# Substitutions in a minibinder against ImpE

The target is the protein of avirulence locus ImpE, from Enterobacteriaceae.

Target sequence: MESLLAALACHDDTGEVDKHRNTALEAITDTGGQWNGGAFDWASDSDSRLGPVLELVTGGVYIWLPFSQIRSLESPQPTRLTDLLWKPINITLMNGDTHGAWLFTRYSGSESASDALRLCRETAWQDGPGETTVRALGQKVWLTSHGDISLLDMTHCTFHAQENDGA

Starting binder sequence: NNSSRRGFQEVKSLEINGKKVYLMFFFFGDEVTVRIFWEGKSYTLRKRSSDREEAIEEVIEEVREFVERN

Structure prediction before any mutation:
């Protein structure tokens, strides 16, 4: 097996996955790493409901995977029009297991937005449900300590292993 | 700074001129990054502070002034 989250996604995508998702949404911002555009000390999805959590589909199942469970992501350069919506990736988990998956490159709801948002040329933010919820449309981006990462442009990303604080 | 860096995230909202402005704070060591969401766009503010509560108050005031001016 595979990481705990991958195993849970294969058996039950509602119970333990929901529990891990809720824990990840309360997460701290110490998931640093590097991508093809440089290094970062922390990353978070610009949609406040996701934060340090990656949405993906593997084996036809939609799951949320905390950045802390991911060692690396790798994908080919985008070349197809559908890559503006979602693209194939290989995920290596912290335990070393590798899985194929689909990575969303555009925020859901963008299909009825402006041409720039639909075609992933920009990202826009709007009120979400609740007092402090920000929803995103258009190109899916992670905010980082060293600038934004476009998931469309990201072809390689590694995350540092999560470690205990020093004493 | 010799300790492991532990981040902290907090989201605040303000209402200025009848519109919401969201502030997404990222604290990492003494570095503070704020992503400001206003009228569909976002802006980034960075500063250094050892006092998170003071930094939040300062940023809120800076953002309020910025939004009221524009």

All structures here, and all judgments of whether binding rises, falls or holds, are computed rather than measured.

## 1. Arg35Lys

Carrying Arg35Lys, the binder is predicted to bind less well than the starting design, which stays as the template, the best design so far. In strand 3, either side chain lies against target Leu143 and forms a salt bridge with Asp148. Elsewhere, binder Tyr22 loses contact with target Thr132. Arginine's broad guanidinium group may suit this site better, though the preserved local contacts do not explain the drop.

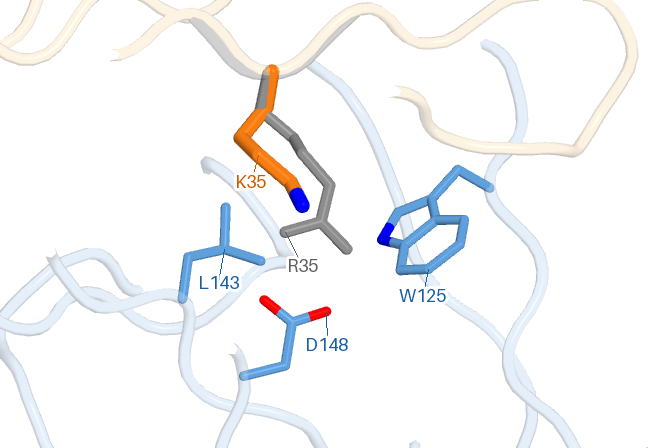
Arg35Lys beside target Trp125, Leu143 and Asp148, with the old side chain gray, the new one orange and target residues blue. Each close-up shows one of several predicted models, with close polar atoms joined by dashes; a bond that most other predictions lack is treated as absent in the text.

## 2. Gln9Met

The binder bearing Gln9Met outperforms the template in predicted binding. Gln9, in strand 1, only grazes target Ser44, whereas methionine packs against Leu25 on a target helix. Replacing a polar amide with a flexible, nonpolar side chain plausibly gives that leucine a better partner. This mutant becomes the template.

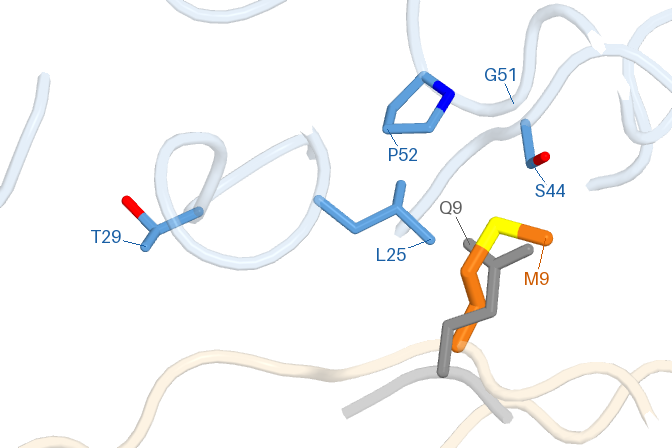
Gln9Met with target Leu25, Thr29, Ser44, Gly51 and Pro52.

## 3. Val11Leu

In terms of computed binding, Val11Leu is an improvement over the template. Valine in strand 1 rests on target Thr132, while the longer leucine reaches Arg21, Leu25 and Ser48. Other binder residues gain contacts too: Phe8 with target Ile28, Met9 with Pro52, and Ser13 with Thr132. The extra reach seems to extend the nonpolar patch around Leu25 and seat the strand more snugly. Leu11 joins Met9 in the template.

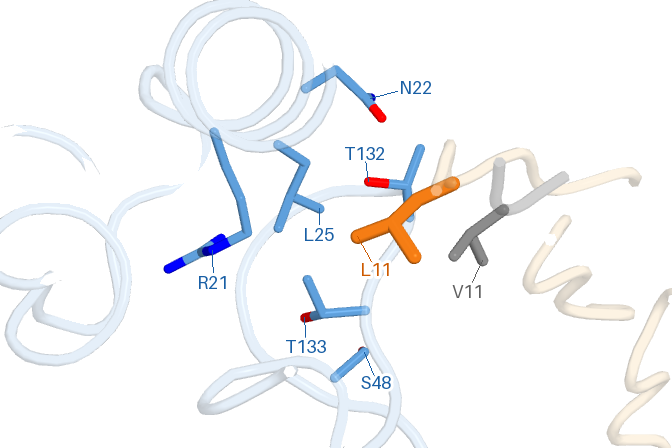
Val11Leu with target Arg21, Asn22, Leu25, Ser48, Thr132 and Thr133.

## 4. Gly7Pro

Gly7Pro is predicted to make no difference to binding. Glycine, in the binder's N-terminal loop, forms a backbone hydrogen bond with target Glu26. Proline gives this up and lies against Ile28, Thr29 and Trp42, while binder Phe8 loses its packing with target Ile28, Thr29 and Asp30. Gains and losses may cancel, and Gly7 stays.

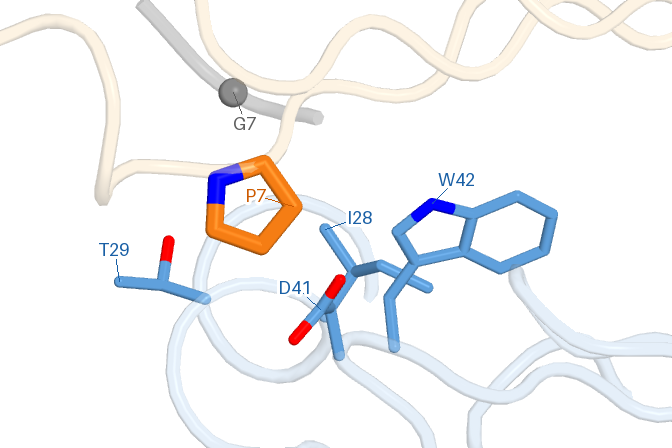
Gly7Pro with target Ile28, Thr29, Asp41 and Trp42, the old binder laid onto the new pose.

## 5. Glu10Lys

With Glu10Lys, modelled binding is essentially unchanged. Glu10, in strand 1, has no lasting target contact, while lysine touches target Glu26 and forms a salt bridge with it. The charges match, but such pairs often repay little more than the cost of shedding water. The template keeps Glu10.

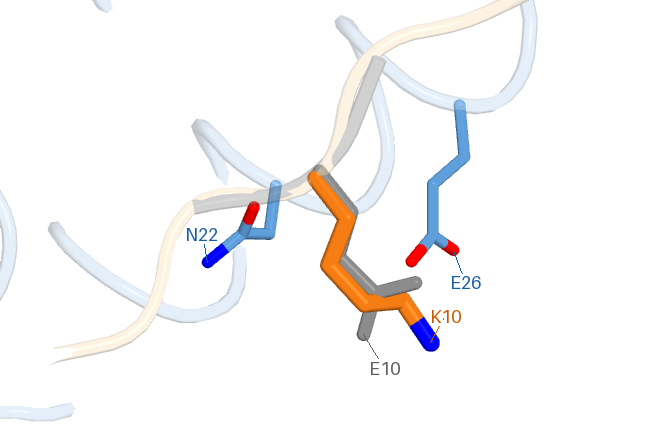
Glu10Lys with target Asn22 and Glu26.

## 6. Lys19Glu

The Lys19Glu mutant is expected to perform like the template. Neither side chain at this strand 2 position holds a contact with the target, which probably explains why reversing the charge matters so little. Lys19 is retained.

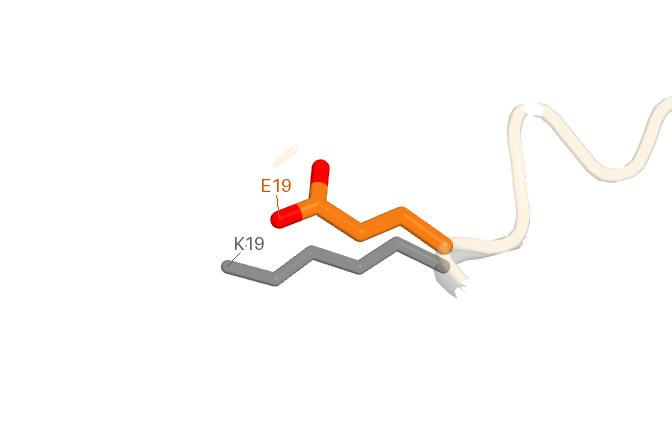
Lys19Glu, with no target residue close enough to be drawn.

## 7. Met9Glu

For predicted binding, Met9Glu is a step backward from the template. Methionine packs against target Leu25 and Pro52, but glutamate only brushes Ser44 and Pro52. Binder Leu11 also loses target Leu25, and binder Phe8 loses Ile28. With both glutamine and glutamate faring worse than methionine, this site appears to prefer a nonpolar side chain. Met9 stays.

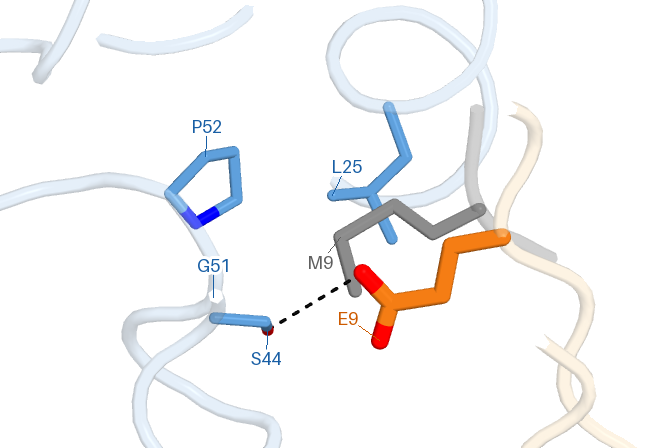
Met9Glu with target Leu25, Ser44, Gly51 and Pro52.

## 8. Arg46Lys

Arg46Lys probably leaves binding as it is, according to the prediction. From strand 4, arginine and lysine each hydrogen-bond to the backbone of target Ser145. Both are long, positively charged donors, so the exchange preserves the local chemistry. The template keeps Arg46.

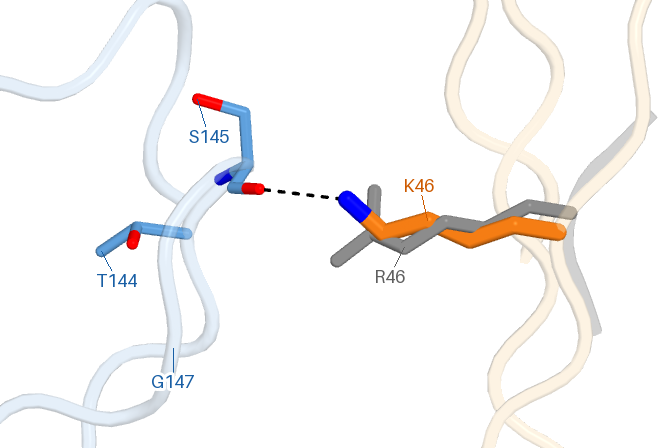
Arg46Lys with target Thr144, Ser145 and Gly147.

## 9. Arg6Lys

Carrying Arg6Lys, the binder matches the template in computed binding. In the template's N-terminal loop, Arg6 only skims target Glu26, and lysine is similarly marginal at Thr29. Binder Gly7 gains a backbone hydrogen bond to target Thr29, while binder Phe8 loses its packing with Ile28, Thr29 and Asp30. The loop seems able to rearrange at little cost. Arg6 remains.

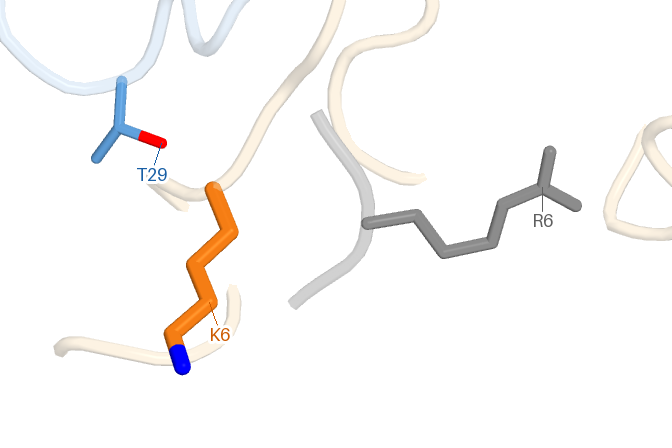
Arg6Lys near target Thr29, the old binder laid onto the new pose.

## 10. Tyr22Lys

The binder bearing Tyr22Lys performs like the template in predicted binding. Tyrosine, in strand 2, hydrogen-bonds to target Asp127 and lies across Asp127, Thr132, Thr133 and Val134. Lysine instead forms a salt bridge with Asp127, hydrogen-bonds to the backbone of Glu131 and Thr133, and packs against Glu131, Thr132 and Val134.

The surroundings adjust. Binder Leu11 trades target Ser48 for Thr132, and binder Ser13 and Met24 pick up packing with target Glu131 and Val134, respectively. Binder Met9 loses target Pro52, and binder Lys20 loses its hydrogen bond to the target Glu131 backbone. A nonpolar body ending in a donor, which both tyrosine and lysine offer, may be what this site needs. Tyr22 is kept.

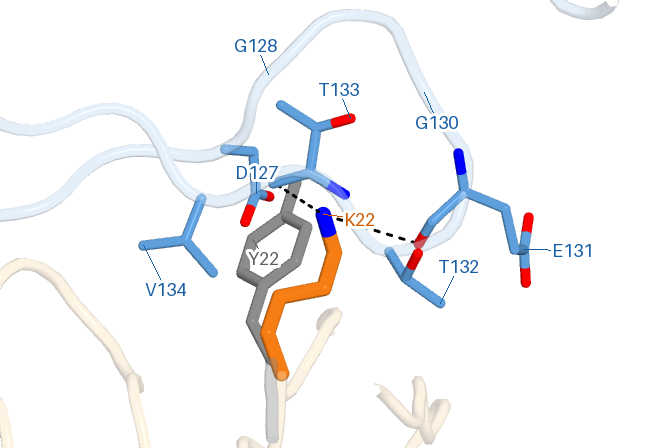
Tyr22Lys with target Asp127, Gly128 and the loop stretch from Gly130 toward Val134.

## 11. Lys12Leu

In modelled binding, Lys12Leu is neither a gain nor a loss. Both residues make only glancing contact with target Thr132 from strand 1. Added hydrophobicity probably does little where so little can be buried, and Lys12 stays.

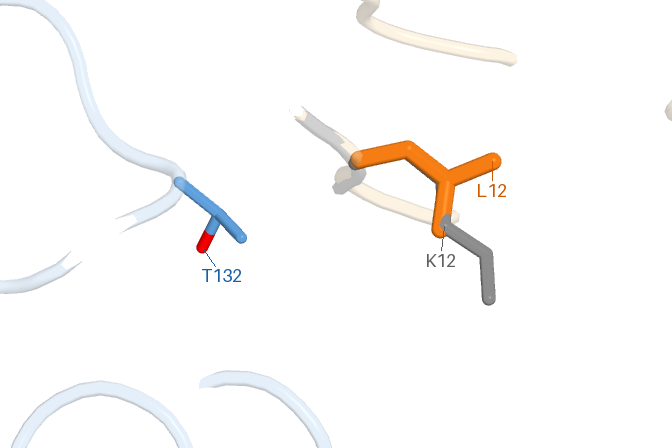
Lys12Leu near target Thr132.

## 12. Ser42Lys

Ser42Lys is predicted to impair binding severely. The small serine in strand 4 sits against target Trp125. With lysine, the complex cannot be modelled reliably, so its new contacts are unknown. A long, charged side chain may not fit beside the indole ring, though this is only an inference. The template keeps Ser42.

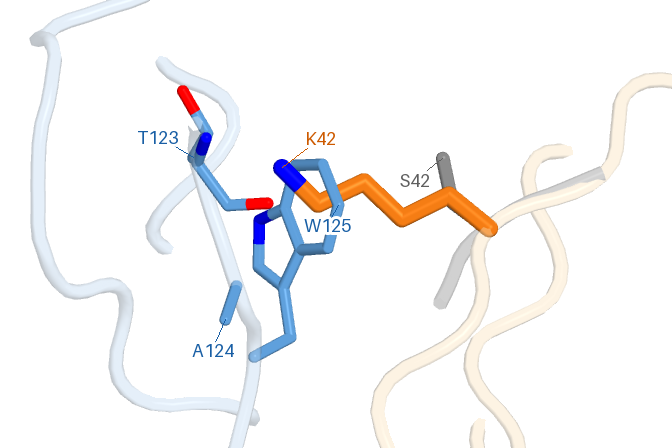
Ser42Lys with target Thr123, Ala124 and Trp125, the mutant laid onto the template's pose.

## 13. Arg46Ala

With Arg46Ala, expected binding stays level with the template. Alanine cannot make arginine's hydrogen bond to the target Ser145 backbone and finds no other stable contact. Binder Phe26 gains target Ile28, while binder Phe8 loses packing with Ile28, Thr29 and Asp30. Since both lysine and alanine are tolerated, the bond to Ser145 appears dispensable. The substitution is not carried forward.

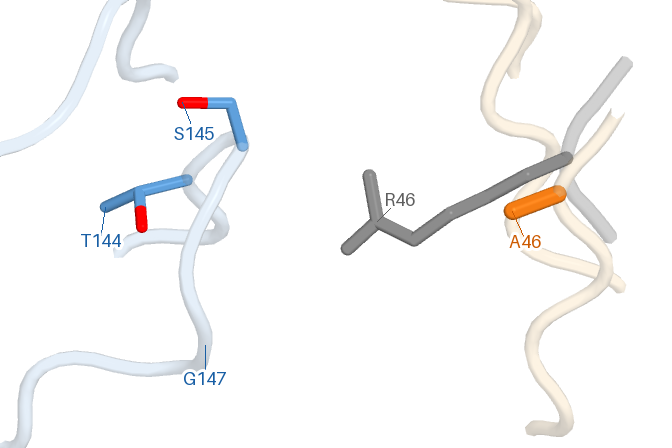
Arg46Ala with target Thr144, Ser145 and Gly147.

## 14. Phe28Tyr

The Phe28Tyr mutant is computed to bind about as well as the template. Phenylalanine, in strand 2, packs against target Asp30, Asp41 and Trp42, and tyrosine keeps Asp41 and Trp42 but not Asp30. Binder Phe8 again loses packing with target Ile28, Thr29 and Asp30. Either ring seems to serve beside Trp42, with no evident benefit from the hydroxyl. Phe28 remains.

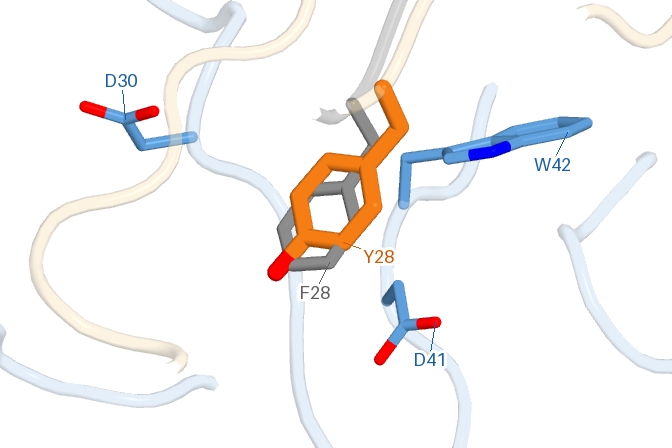
Phe28Tyr with target Asp30, Asp41 and Trp42.

## 15. Lys20Arg

For predicted binding, Lys20Arg is neither better nor worse than the template. Lysine, in strand 2, forms both a salt bridge with target Glu131 and a hydrogen bond to its backbone, while arginine merely rests against that residue. These polar links may therefore add little, or the retained positive charge may suffice. Lys20 stays.

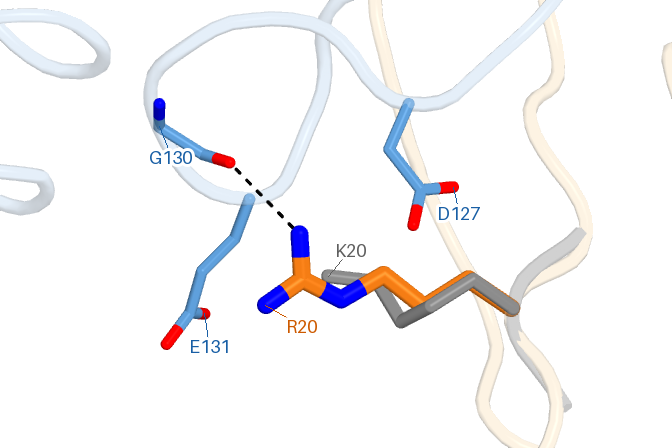
Lys20Arg with target Asp127, Gly130 and Glu131.

## 16. Gly7Arg

Gly7Arg is expected to have no real effect on binding. The loop's backbone hydrogen bond with target Glu26 disappears, and arginine finds no lasting partner. Binder Glu31 also no longer lies close to the like-charged target Asp41, which could offset the loss. Together with the proline mutant, this suggests that the bond to Glu26 is not essential. Gly7 is retained.

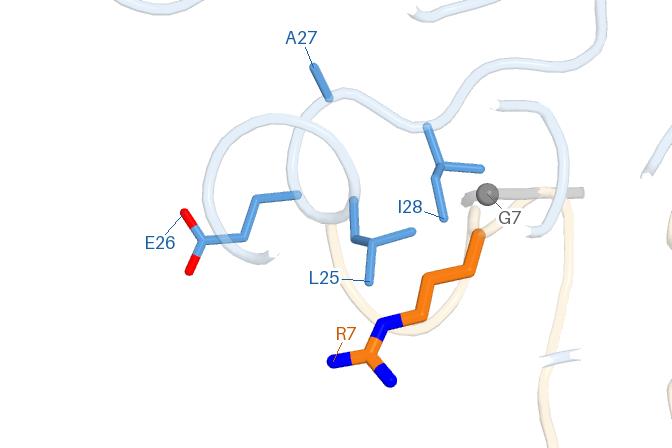
Gly7Arg with target Leu25, Glu26, Ala27 and Ile28.

## 17. Lys41His

Carrying Lys41His, the binder is unchanged in modelled binding. Lysine and histidine at this strand 4 position each make only slight contact with target Trp125. Unlike its neighbor at 42, this side chain seems too peripheral to matter much. The template keeps Lys41.

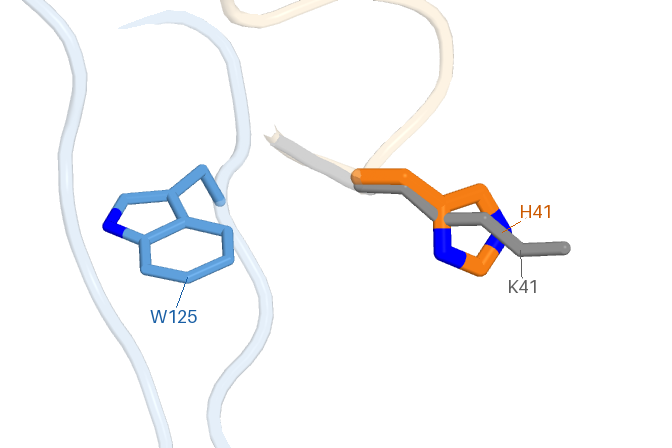
Lys41His near target Trp125.

## 18. Arg5Ser

The binder bearing Arg5Ser is predicted to perform on a par with the template. Arg5, in the N-terminal loop, hydrogen-bonds to target Asn164, whereas the short serine holds no contact. Binder Phe8 also loses packing with target Ile28, Thr29 and Asp30. A bond between the ends of two chains, both likely mobile, may be worth little. Arg5 stays.

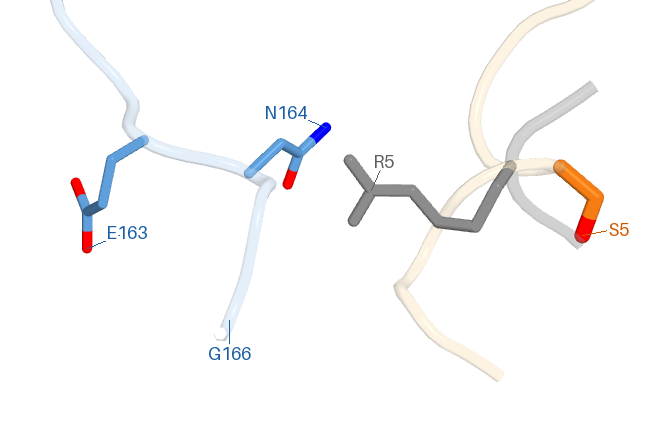
Arg5Ser with target Glu163, Asn164 and Gly166.

## 19. Arg5Gln

In terms of computed binding, Arg5Gln is about even with the template. Glutamine drops the hydrogen bond to target Asn164 and just grazes Thr29. Binder Gly7 gains a backbone hydrogen bond to target Thr29 and binder Phe26 gains Ile28, while binder Phe8 loses packing with Ile28, Thr29 and Asp30. As with serine, the Asn164 bond seems optional, and the template is unchanged.

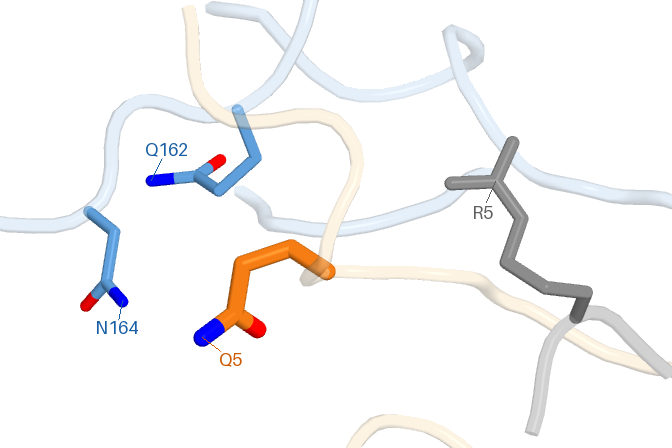
Arg5Gln with target Gln162 and Asn164, the old binder laid onto the new pose.

## The best design and what ImpE favors

The best design carries Gln9Met and Val11Leu. Its interface is modelled with confidence, and it is predicted to bind far better than the starting design.

Final binder sequence: NNSSRRGFMELKSLEINGKKVYLMFFFFGDEVTVRIFWEGKSYTLRKRSSDREEAIEEVIEEVREFVERN

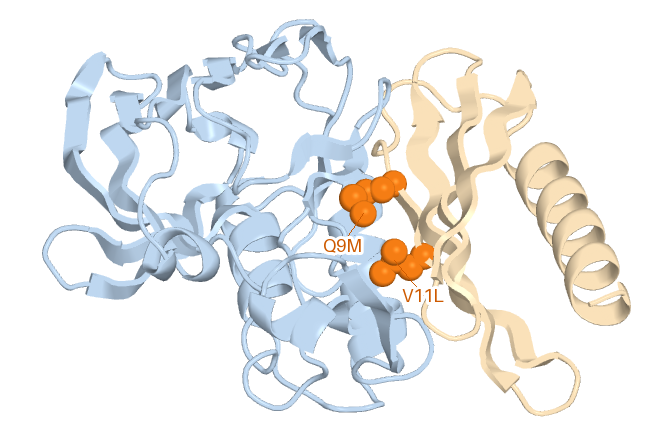
The final complex, with the target pale blue, the binder pale orange and the side chains that differ from the start as orange spheres.

The predictions favor nonpolar side chains with enough reach at binder positions 9 and 11, where methionine and leucine share target Leu25. They prefer arginine to lysine at binder position 35, by target Leu143 and Asp148, and serine to lysine at 42, against target Trp125. Binder position 22 accepts tyrosine or lysine as a partner for target Asp127, and position 28 accepts phenylalanine or tyrosine beside target Trp42.

Other modelled contacts go untested by substitution. Binder Phe8, Phe26 and Thr33 also pack around target Trp42, binder Phe37 covers target Trp125 and Val134, and binder Gly40 pairs with the target Trp125 backbone.

The substitutions tried in the N-terminal loop and at binder positions 10, 12, 19, 20, 41 and 46 leave predicted binding about level, even when a salt bridge or hydrogen bond comes or goes. What the predictions disfavor is a polar or acidic residue at 9, the shorter valine at 11, lysine at 35 and, most strongly, lysine at 42.